# Binding the edge strands and active-site face of a TlpA family disulfide reductase

## The surface being covered

The binder lies across one face of the target, where two strands, a helix start and several loops come together. The target is a TlpA family protein disulfide reductase from Phaeodactylibacter, possibly a single domain of it. The binder is a 73-residue minibinder.

Target sequence: MMQIRVITFRHYLHLSCLITALLLKLSFHSCQRNDTYNDHLEACMQDVQTSTFEVVGTGETGVVYSGFDVKCLIGAPLSDFEAVDIDGRKVSASRLRGKVTVINFWFKECAPCVAEIPQLNQLVAKYGDEEVNFIALTRDAKAEAQKVLDLKPFHFNQVPDAEAIIKDRLRMILGYPSTIVVDQTGHIVEVFQGAKLKTDPAVPVAAAVDTLLG

Starting binder sequence: MIIFLDKNGRLMFADDDGTPVKVVKDGDSAELSDGSELRVTSVERLPTDDPNVRIYKVIINGEERLIRIRFNQ

This is the structural model for those sequences.
Amino acid sequence: MMQIRVITFRHYLHLSCLITALLLKLSFHSCQRNDTYNDHLEACMQDVQTSTFEVVGTGETGVVYSGFDVKCLIGAPLSDFEAVDIDGRKVSASRLRGKVTVINFWFKECAPCVAEIPQLNQLVAKYGDEEVNFIALTRDAKAEAQKVLDLKPFHFNQVPDAEAIIKDRLRMILGYPSTIVVDQTGHIVEVFQGAKLKTDPAVPVAAAVDTLLG
Amino acid sequence: MIIFLDKNGRLMFADDDGTPVKVVKDGDSAELSDGSELRVTSVERLPTDDPNVRIYKVIINGEERLIRIRFNQ
Repeated sequence: MMQIRVITFRHYLHLSCLITALLLKLSFHSCQRNDTYNDHLEACMQDVQTSTFEVVGTGETGVVYSGFDVKCLIGAPLSDFEAVDIDGRKVSASRLRGKVTVINFWFKECAPCVAEIPQLNQLVAKYGDEEVNFIALTRDAKAEAQKVLDLKPFHFNQVPDAEAIIKDRLRMILGYPSTIVVDQTGHIVEVFQGAKLKTDPAVPVAAAVDTLLG
Repeated sequence: MIIFLDKNGRLMFADDDGTPVKVVKDGDSAELSDGSELRVTSVERLPTDDPNVRIYKVIINGEERLIRIRFNQ
């Protein structure tokens, strides 16, 4: 009885807000319970402060980001995107749902990105493609990415020319390399930022995938 | 160069095009996107009188550097 009343009341308010929001579009963003990727990221950034640093006596200055925790992205719904892979096949966030997805972010001048490729290939060998999507997004143009791929096999499904997806749709501030793990419903469950020189980068990714596959 | 400062006061260094470099301990190093090396072998926070300023003494590529961070209010 209380479960039914609570569900009915909350769903009634959410349904009413959704119907009204469709008619008015922007007035009822606060009634939505399914946060967008951008809403989730903005909530993560609320407490991040920017500062400046200087290297004393040199004139060098730069930016400091304080208080950002990349683990805050866990739980975010992956932003929808549509792309064409290096073989001309369609890739979209909606088509990735139903499987666990591992997304790697790289570019050809990123030496630590390229150094990780053999270990990332071991993930593909371990899981195959029946239960897991392996997608690699690169800002490189197709021809430039192909030059690296001709010399160093990378068995992830390659999406070149992805700068707009990375910067505008995902608004990634993680740097390179980065890898995210997305569950079967399209929500981020792990974020791995940067290269680790003394550990196998595939191990923690595999642990996250194993958890999701049960 | 970009600096990330986590809630525990650890520093991570990255170059401007987002290639991550994390350096908060002795002996850590990384290759930057332009092929140069950033090797940090010591990080020491120095005391300051201004709570909005932190000063770190850092050994980068064998040379001592003072990094001053000014926090916004």

The target's share of this surface includes strand residues Gln49 to Val55 and Gly62 to Ser66, the loop Gly67 to Asp69, the helix start at Ala111 and Pro112, and loops around Tyr176 and Leu197. In the starting design, two binder strands did most of the work. The first (Ile2 to Leu5) paired with the target's Val63, Tyr65 and Gly67 through backbone hydrogen bonds, and the seventh (Arg65 to Arg70) paired with Thr52, Glu54 and Val56. Between them, the binder's Ile3 and Ile67 both sat against the target's Phe53. Pro20, in a loop, rested on Tyr176.

Nobody has measured any of this: the structures and the verdicts on binding are all computed predictions. Each design below is compared with the reference, meaning the best design up to that point.

## The fourth strand and the two pairing strands

The first design carried the substitutions A14I and E31T. Neither Ala14, on the binder's second strand, nor Glu31, on its fourth, had a steady contact with the target. The likely effect of A14I with E31T was that predicted binding got weaker, so the reference stayed as it was. The model gave no reliable placement for the new side chains, so the contacts offer no explanation.

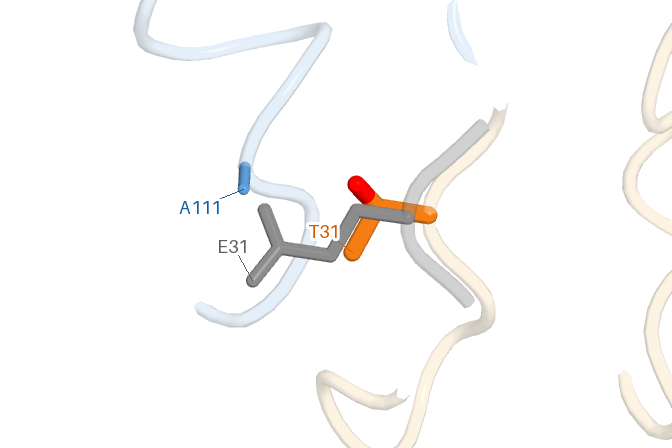
Close-up of E31T laid onto the earlier design's pose, near the target's Ala111; the old side chain is gray, the new one orange and the target's residues blue. Dashes in these pictures mark polar contacts in a single prediction; the text counts only contacts that most of the models share.

The next design combined S29D, E31R and I67R. Ser29 and Glu31 made no steady contact, while Ile67, on the seventh strand, packed against the target's Phe53. Taken together, the three substitutions were predicted to disfavor binding by a wide margin, and the reference was kept. No dependable pose came out of the prediction. A plausible contributor is I67R, which put a charged side chain where a greasy one had met an aromatic ring, though the design doesn't separate it from the other two.

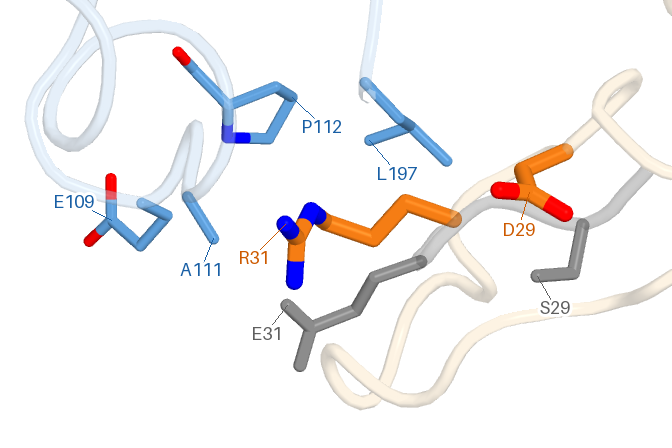
Close-up of S29D and E31R laid onto the earlier design's pose, with the target's Glu109, Ala111, Pro112 and Leu197.

Then came L5T, D17E and G18V. The binder's Leu5 formed backbone hydrogen bonds with Tyr65 and Gly67 of the target, and its side chain packed on Ser66. Asp17 and Gly18, in a loop, had no steady contact. The L5T, D17E, G18V variant was predicted to bind less strongly, and it was not carried forward. Its interface could not be placed with confidence either. Threonine is smaller and less greasy than leucine, which may have cost some packing, but the loop substitutions could equally be to blame.

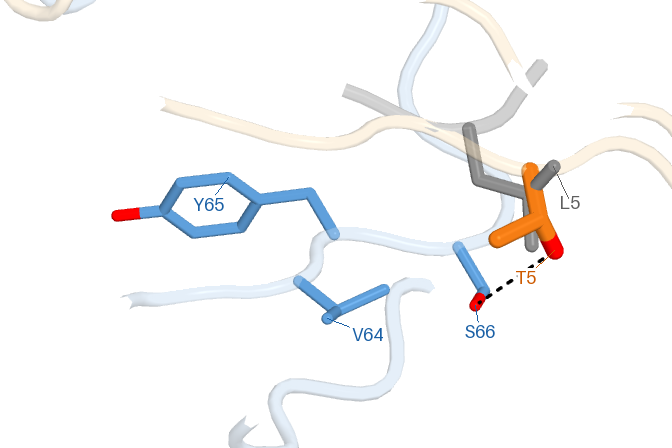
Close-up of L5T beside the target's Val64, Tyr65 and Ser66.

## The Tyr176 loop and the Leu197 loop

Two substitutions came next, P20L and L32Y. The binder's Pro20 packed on the target's Tyr176, and Leu32, on the fourth strand, had no steady partner. The likely effect of P20L with L32Y was that predicted binding got much stronger, and this design became the reference. In the model, Leu20 packed on Gly175, Tyr176, Gln193 and Gly194 and gained a backbone hydrogen bond with Tyr176, while Tyr32 packed on Leu197. Nearby, the binder's Asp17 now packed on Phe107 and made a backbone hydrogen bond to Arg139, and Thr19 reached Cys110. Both new side chains may have helped by adding contact area, but they were not tested apart.

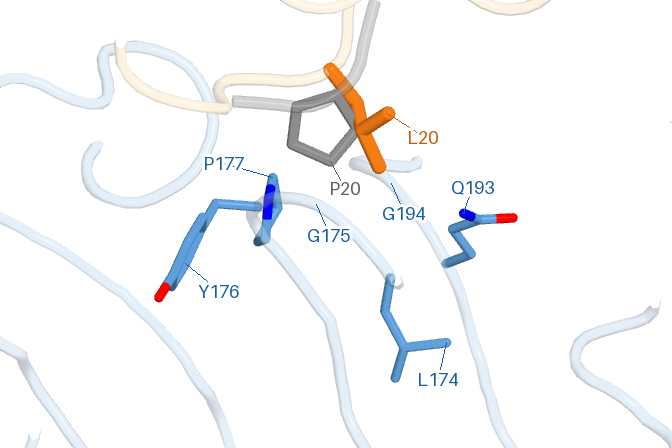
Close-up of P20L among the target's Leu174, Gly175, Tyr176, Pro177, Gln193 and Gly194.

On that new reference, A30V was paired with E31T. The binder's Ala30 had no steady contact, and Glu31 only grazed the target's Leu197. Taken together, the pair was predicted to disfavor binding, so the reference did not change. Val30 made light contact with Ala195 and Leu197, and Thr31 touched nothing steadily. Those small differences don't account for the result.

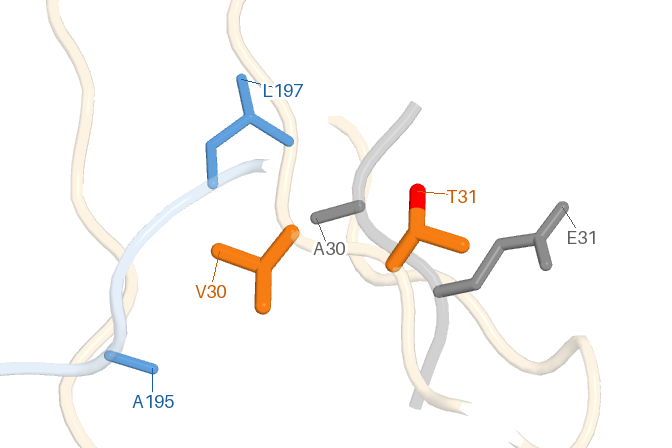
Close-up of A30V and E31T beside the target's Ala195 and Leu197.

The following design held T19H and Y32A. The binder's Thr19 packed on Cys110 and Pro112 of the target, and Tyr32 on Leu197. The T19H, Y32A variant was predicted to bind far less strongly, and both changes were dropped. The binder shifted in the model. His19 moved to Lys167 and Met172, Asp17 formed a salt bridge with Lys167, and Phe4 packed on Phe68. In exchange, Gly18 lost its backbone pairing with Tyr176, Asp17 lost its contacts with Phe107 and Arg139, and Ala32 touched nothing. Alanine is too small to replace tyrosine's packing, which may be part of the loss.

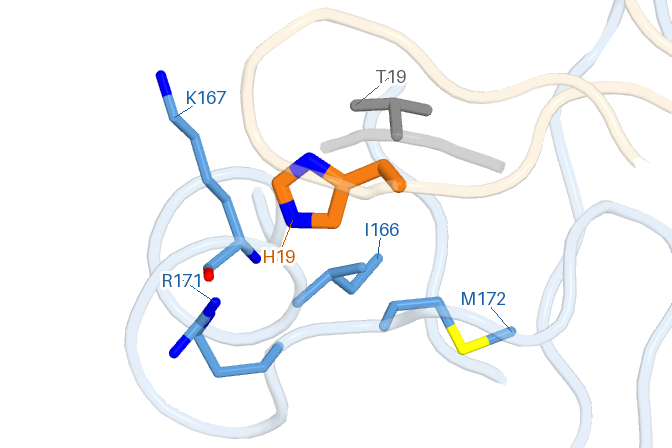
Close-up of T19H, with the old binder laid onto the new pose, near the target's Ile166, Lys167, Arg171 and Met172.

## The N-terminal strand, Phe53 and Tyr65

M1L, I2V and K7E were then made together at the start of the binder. Met1 packed on the target's Phe53, Ile2 on Tyr65 and Lys7 on Asp69. The likely effect of M1L, I2V and K7E together was that predicted binding got much weaker, and the reference was retained. Leu1 met Phe53 and Glu60 only lightly, while Val2 stayed on Tyr65 and Glu7 stayed on Asp69. Leu5 lost its backbone bond with Gly67, and Leu20 its packing on Tyr176, though Leu5 picked up Val64 and Tyr32 picked up Ala195. One likely problem is charge: K7E set a negative side chain against the target's negative Asp69.

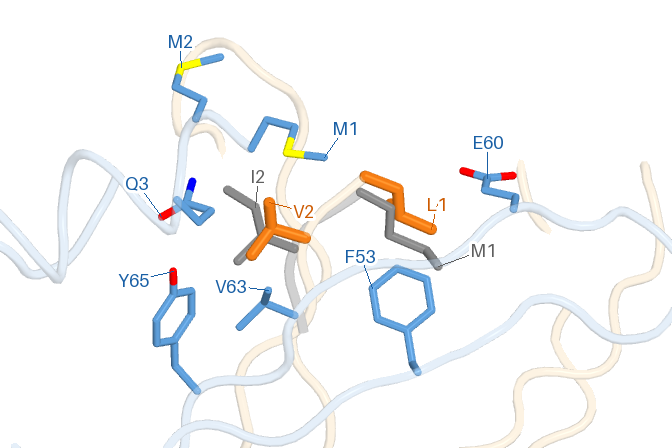
Close-up of M1L and I2V, with the target's Phe53, Glu60, Val63 and Tyr65 among the residues drawn.

I3T, I67A and I69F changed three residues facing the target's strands. The binder's Ile3 packed on Phe53 and Val64 and paired through its backbone with Val63 and Tyr65. Ile67 packed on Phe53, and Ile69 on Val64. Taken together, these substitutions were predicted to disfavor binding strongly, and none was kept. The pose was too uncertain to read contacts from. Threonine and alanine are both smaller than isoleucine, so a thinner greasy layer over Phe53 is a reasonable guess.

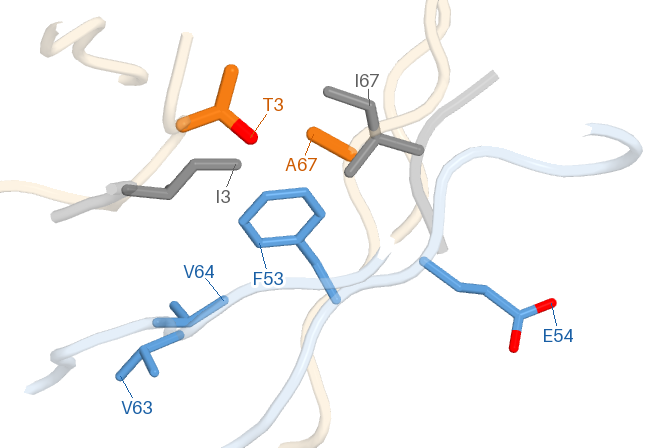
Close-up of I3T and I67A laid onto the earlier design's pose, with the target's Phe53, Glu54, Val63 and Val64.

I2Y and I67K followed. In the reference, the binder's Ile2 packed on Tyr65 and Ile67 on Phe53. The I2Y, I67K variant was predicted to bind far less strongly, leaving the reference in place. Again there was no trustworthy pose. Lysine, like arginine earlier, brings a charge to the greasy spot at Phe53, which may have hurt, but I2Y could have contributed.

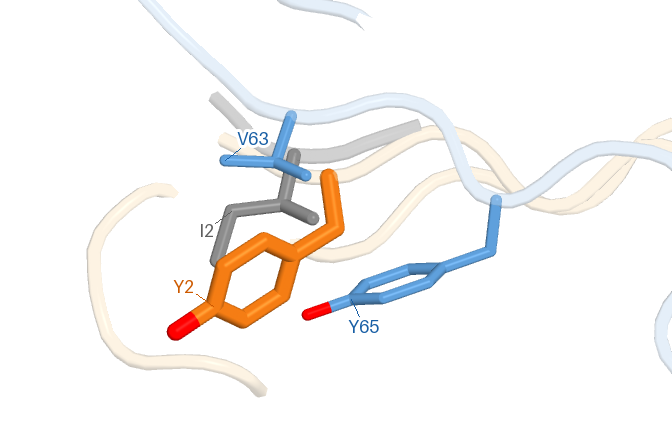
Close-up of I2Y beside the target's Val63 and Tyr65.

## The helix start and the neighboring loop

S33F was combined with I67Y. The binder's Ser33 only brushed Ala111, at the start of a target helix, and Ile67 packed on Phe53. The likely effect of S33F with I67Y was that predicted binding got weaker, so neither was adopted. Yet the model showed more contact: Phe33 packed on Ala111, Pro112 and Ala115, and Tyr67 on both Phe53 and Val55. The contacts don't explain the verdict. They do show that more packing on paper need not mean a better prediction.

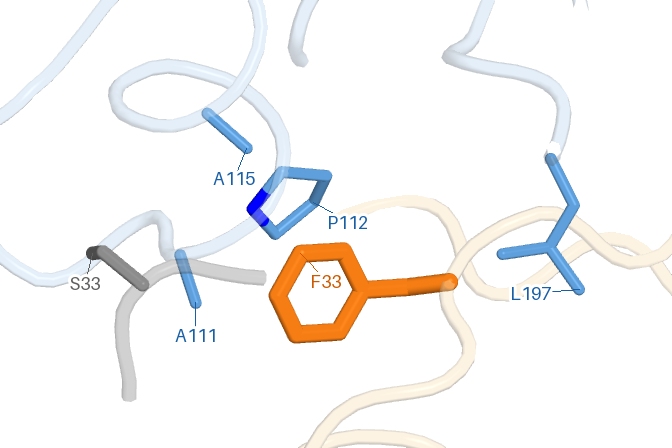
Close-up of S33F, with the old binder laid onto the new pose, near the target's Ala111, Pro112, Ala115 and Leu197.

I2V, G18L and T19H came as a set. The binder's Ile2 packed on Tyr65, Gly18 paired with Tyr176 through its backbone, and Thr19 packed on Cys110 and Pro112. Taken together, they were predicted to disfavor binding by a large margin, and the reference stood. The pose shifted. Val2 kept Tyr65 and His19 gained a hydrogen bond and packing with Tyr176, but Leu18 made only light contact with Met172 and Ile173, and its backbone bond was gone. Met12 also lost Gln193, and Asp17 lost Phe107 and Arg139. Leucine is much bulkier than glycine, so crowding in this loop may have contributed.

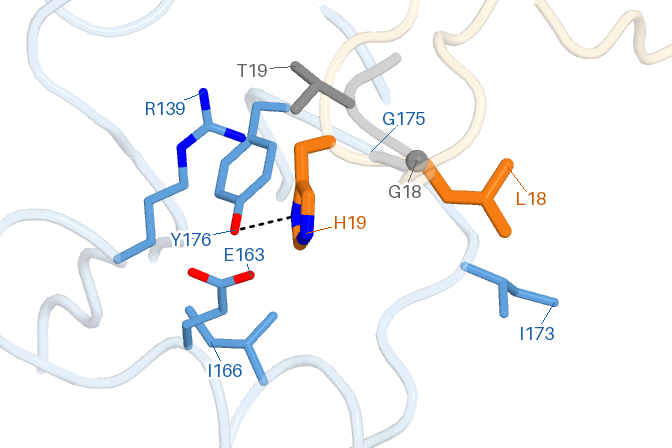
Close-up of G18L and T19H, with the old binder laid onto the new pose, near the target's Arg139, Glu163, Ile166, Ile173, Gly175 and Tyr176.

## Back to the pairing strands

The next set was I2Q, I3S and D28E. The binder's Ile2 packed on Tyr65, Ile3 covered Phe53 and Val64 while pairing with Val63 and Tyr65, and Asp28 had no steady contact. The I2Q, I3S, D28E variant was predicted to bind far less strongly, and it was set aside. The model could not settle on an interface. Two greasy side chains had become polar next to greasy or aromatic target residues, which likely mattered more than D28E, out of contact as Asp28 was.

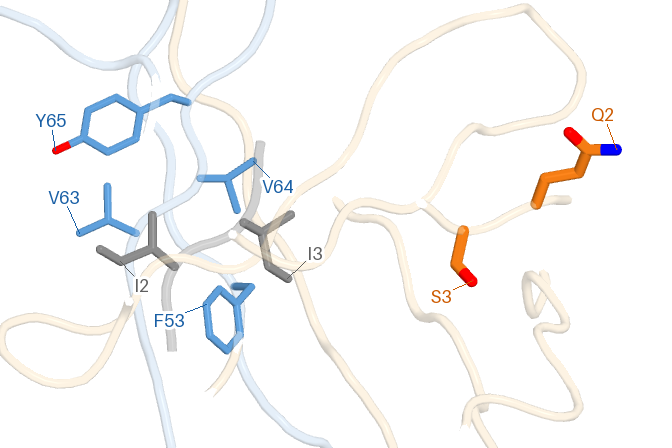
Close-up of I2Q and I3S laid onto the earlier design's pose, with the target's Phe53, Val63, Val64 and Tyr65.

E31M, I67W and R70W were tried next. Glu31 grazed the target's Leu197, Ile67 packed on Phe53, and Arg70 lightly touched Ser51 and Thr52. The likely effect of these three together was that predicted binding got much weaker, and the reference was unchanged. No reliable pose was found. Tryptophan is much larger than isoleucine and may simply not have fitted at position 67, though R70W added a second bulky ring.

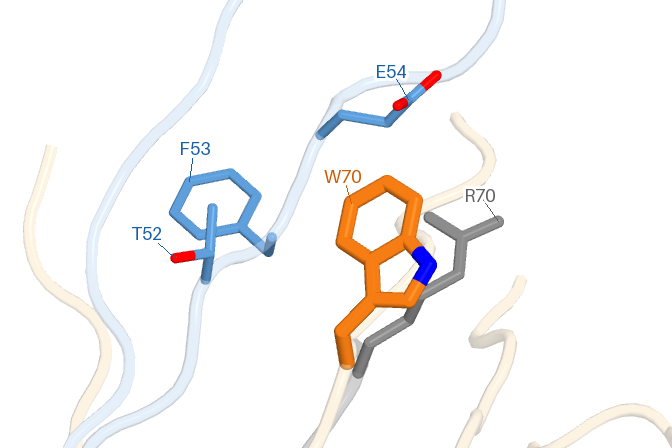
Close-up of R70W beside the target's Thr52, Phe53 and Glu54.

Another set combined I2T, R10Y and D28K. The binder's Ile2 packed on Tyr65, while Arg10 and Asp28 had no steady contact. Taken together, the three were predicted to favor binding, and this design became the new reference. Thr2 still packed on Tyr65, and neither Tyr10 nor Lys28 touched the target steadily. Lys7 gained a salt bridge with Asp47 and a backbone hydrogen bond with Phe68. Against that, Met12 lost Gln193, Leu20 lost its packing on Tyr176, and Arg65 lost a salt bridge with Glu60. The new charge pair at Lys7 may have helped, but the contacts don't show which substitution was responsible.

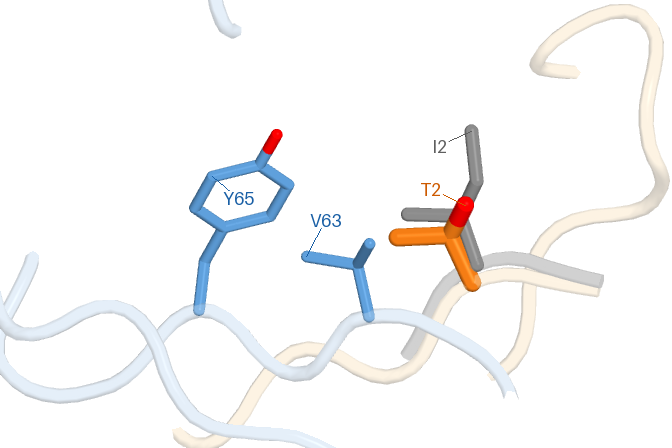
Close-up of I2T beside the target's Val63 and Tyr65.

## The outer strands and the Glu54 edge

K22I and E31T were added to the new reference. The binder's Lys22, on the third strand, had no steady contact, and Glu31 only skimmed Leu197. The K22I, E31T variant was predicted to bind far less strongly, so it was not kept. Ile22 still touched nothing, and Thr31 packed on Pro112. The salt bridge between Lys7 and the target's Asp47 disappeared, a possible part of the cost, though hardly a full account.

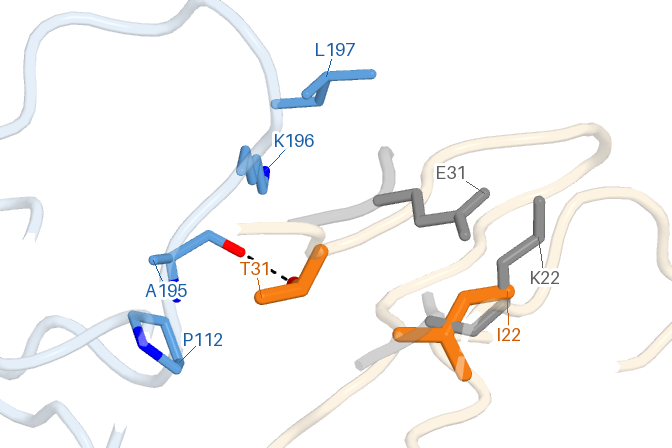
Close-up of K22I and E31T, with the target's Pro112, Ala195, Lys196 and Leu197.

E31A was then paired with R68I. Glu31 skimmed Leu197, whereas the binder's Arg68 was well engaged: a salt bridge and backbone hydrogen bond with Glu54, plus packing on Glu54 and Val56. The likely effect of E31A with R68I was that predicted binding got neither stronger nor weaker, and the reference was left alone. Ala31 packed on Lys196. Ile68 kept the backbone bond and the packing on Val56 but gave up the salt bridge. Greasy contact with Val56 may have made up for the lost charge pair.

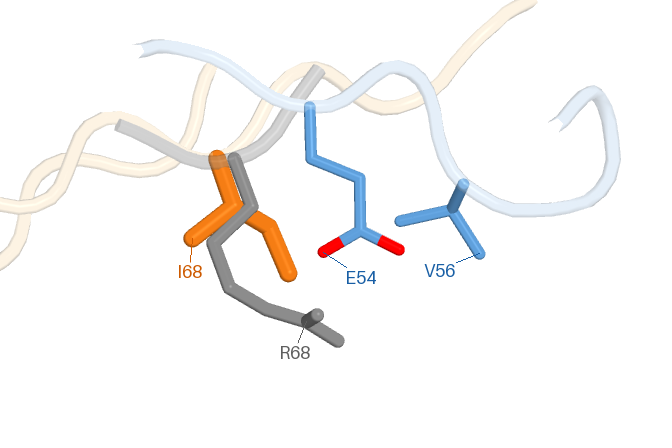
Close-up of R68I beside the target's Glu54 and Val56.

D6L was then joined with K22I and E31T. The binder's Asp6 lightly touched Gly67 and Phe68, Lys22 had no steady contact, and Glu31 skimmed Leu197. Taken together, they were predicted to disfavor binding, and the reference held. Leu6 packed on Phe68, Leu5 gained Val64, and Arg65 regained its salt bridge with Glu60, while Ile22 and Thr31 had no steady contact. These gains don't explain a weaker prediction. The predicted loss was smaller than for K22I and E31T without D6L, a tentative hint that D6L softened it.

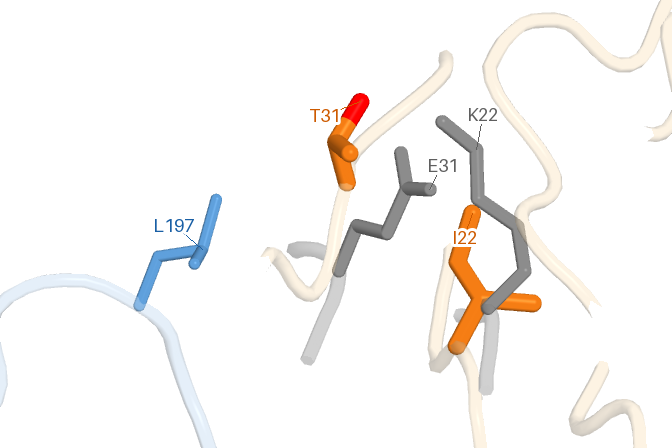
Close-up of K22I and E31T beside the target's Leu197.

## The best design and what this target wants

The best design overall was the one that introduced I2T, R10Y and D28K on top of P20L and L32Y. It was predicted to bind far more strongly than the starting design.

Final binder sequence: MTIFLDKNGYLMFADDDGTLVKVVKDGKSAEYSDGSELRVTSVERLPTDDPNVRIYKVIINGEERLIRIRFNQ

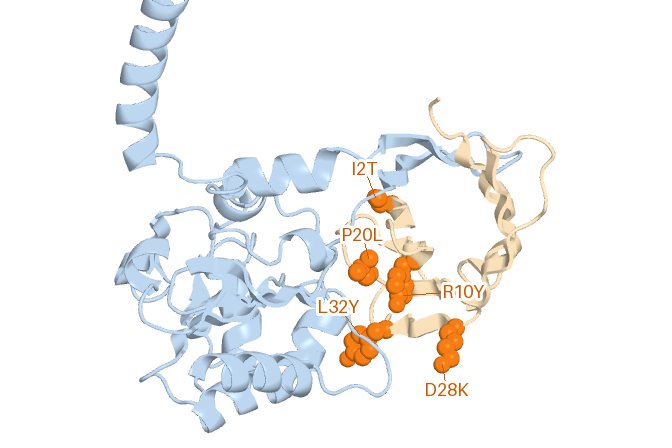
The whole final complex, with the target in pale blue, the binder in pale orange and the side chains that differ from the start as orange spheres.

The predictions favored a binder that pairs its first and seventh strands with the target's edge strands and keeps a greasy patch over Phe53 and Val64. Ile3 and Ile67 sat at its center. Thr or Ser at position 3, and Arg, Ala, Lys, Trp or Tyr at position 67, appeared only in designs predicted to be weaker, always alongside other changes. Isoleucine looks the safer choice at both. Position 2 was less simple: Thr appeared in an improved design, while Val, Tyr and Gln appeared only in weaker ones.

Around Tyr176, the predictions favored Leu20, with Tyr32 reaching the Ala195 to Leu197 loop, though the two arrived together. Gly18 and Thr19 are best left alone, since bulkier replacements came only with predicted losses. A positive Lys7 suits the target's Asp47 and Asp69, and a negative residue there is best avoided. Arg68 looked more replaceable, because Ile kept the backbone pairing and the predicted strength held, at least alongside E31A.

Away from the main contacts, caution still pays. E31T appeared only in designs predicted to be weaker, as did K22I, although neither was tested alone and the contacts give no clear reason.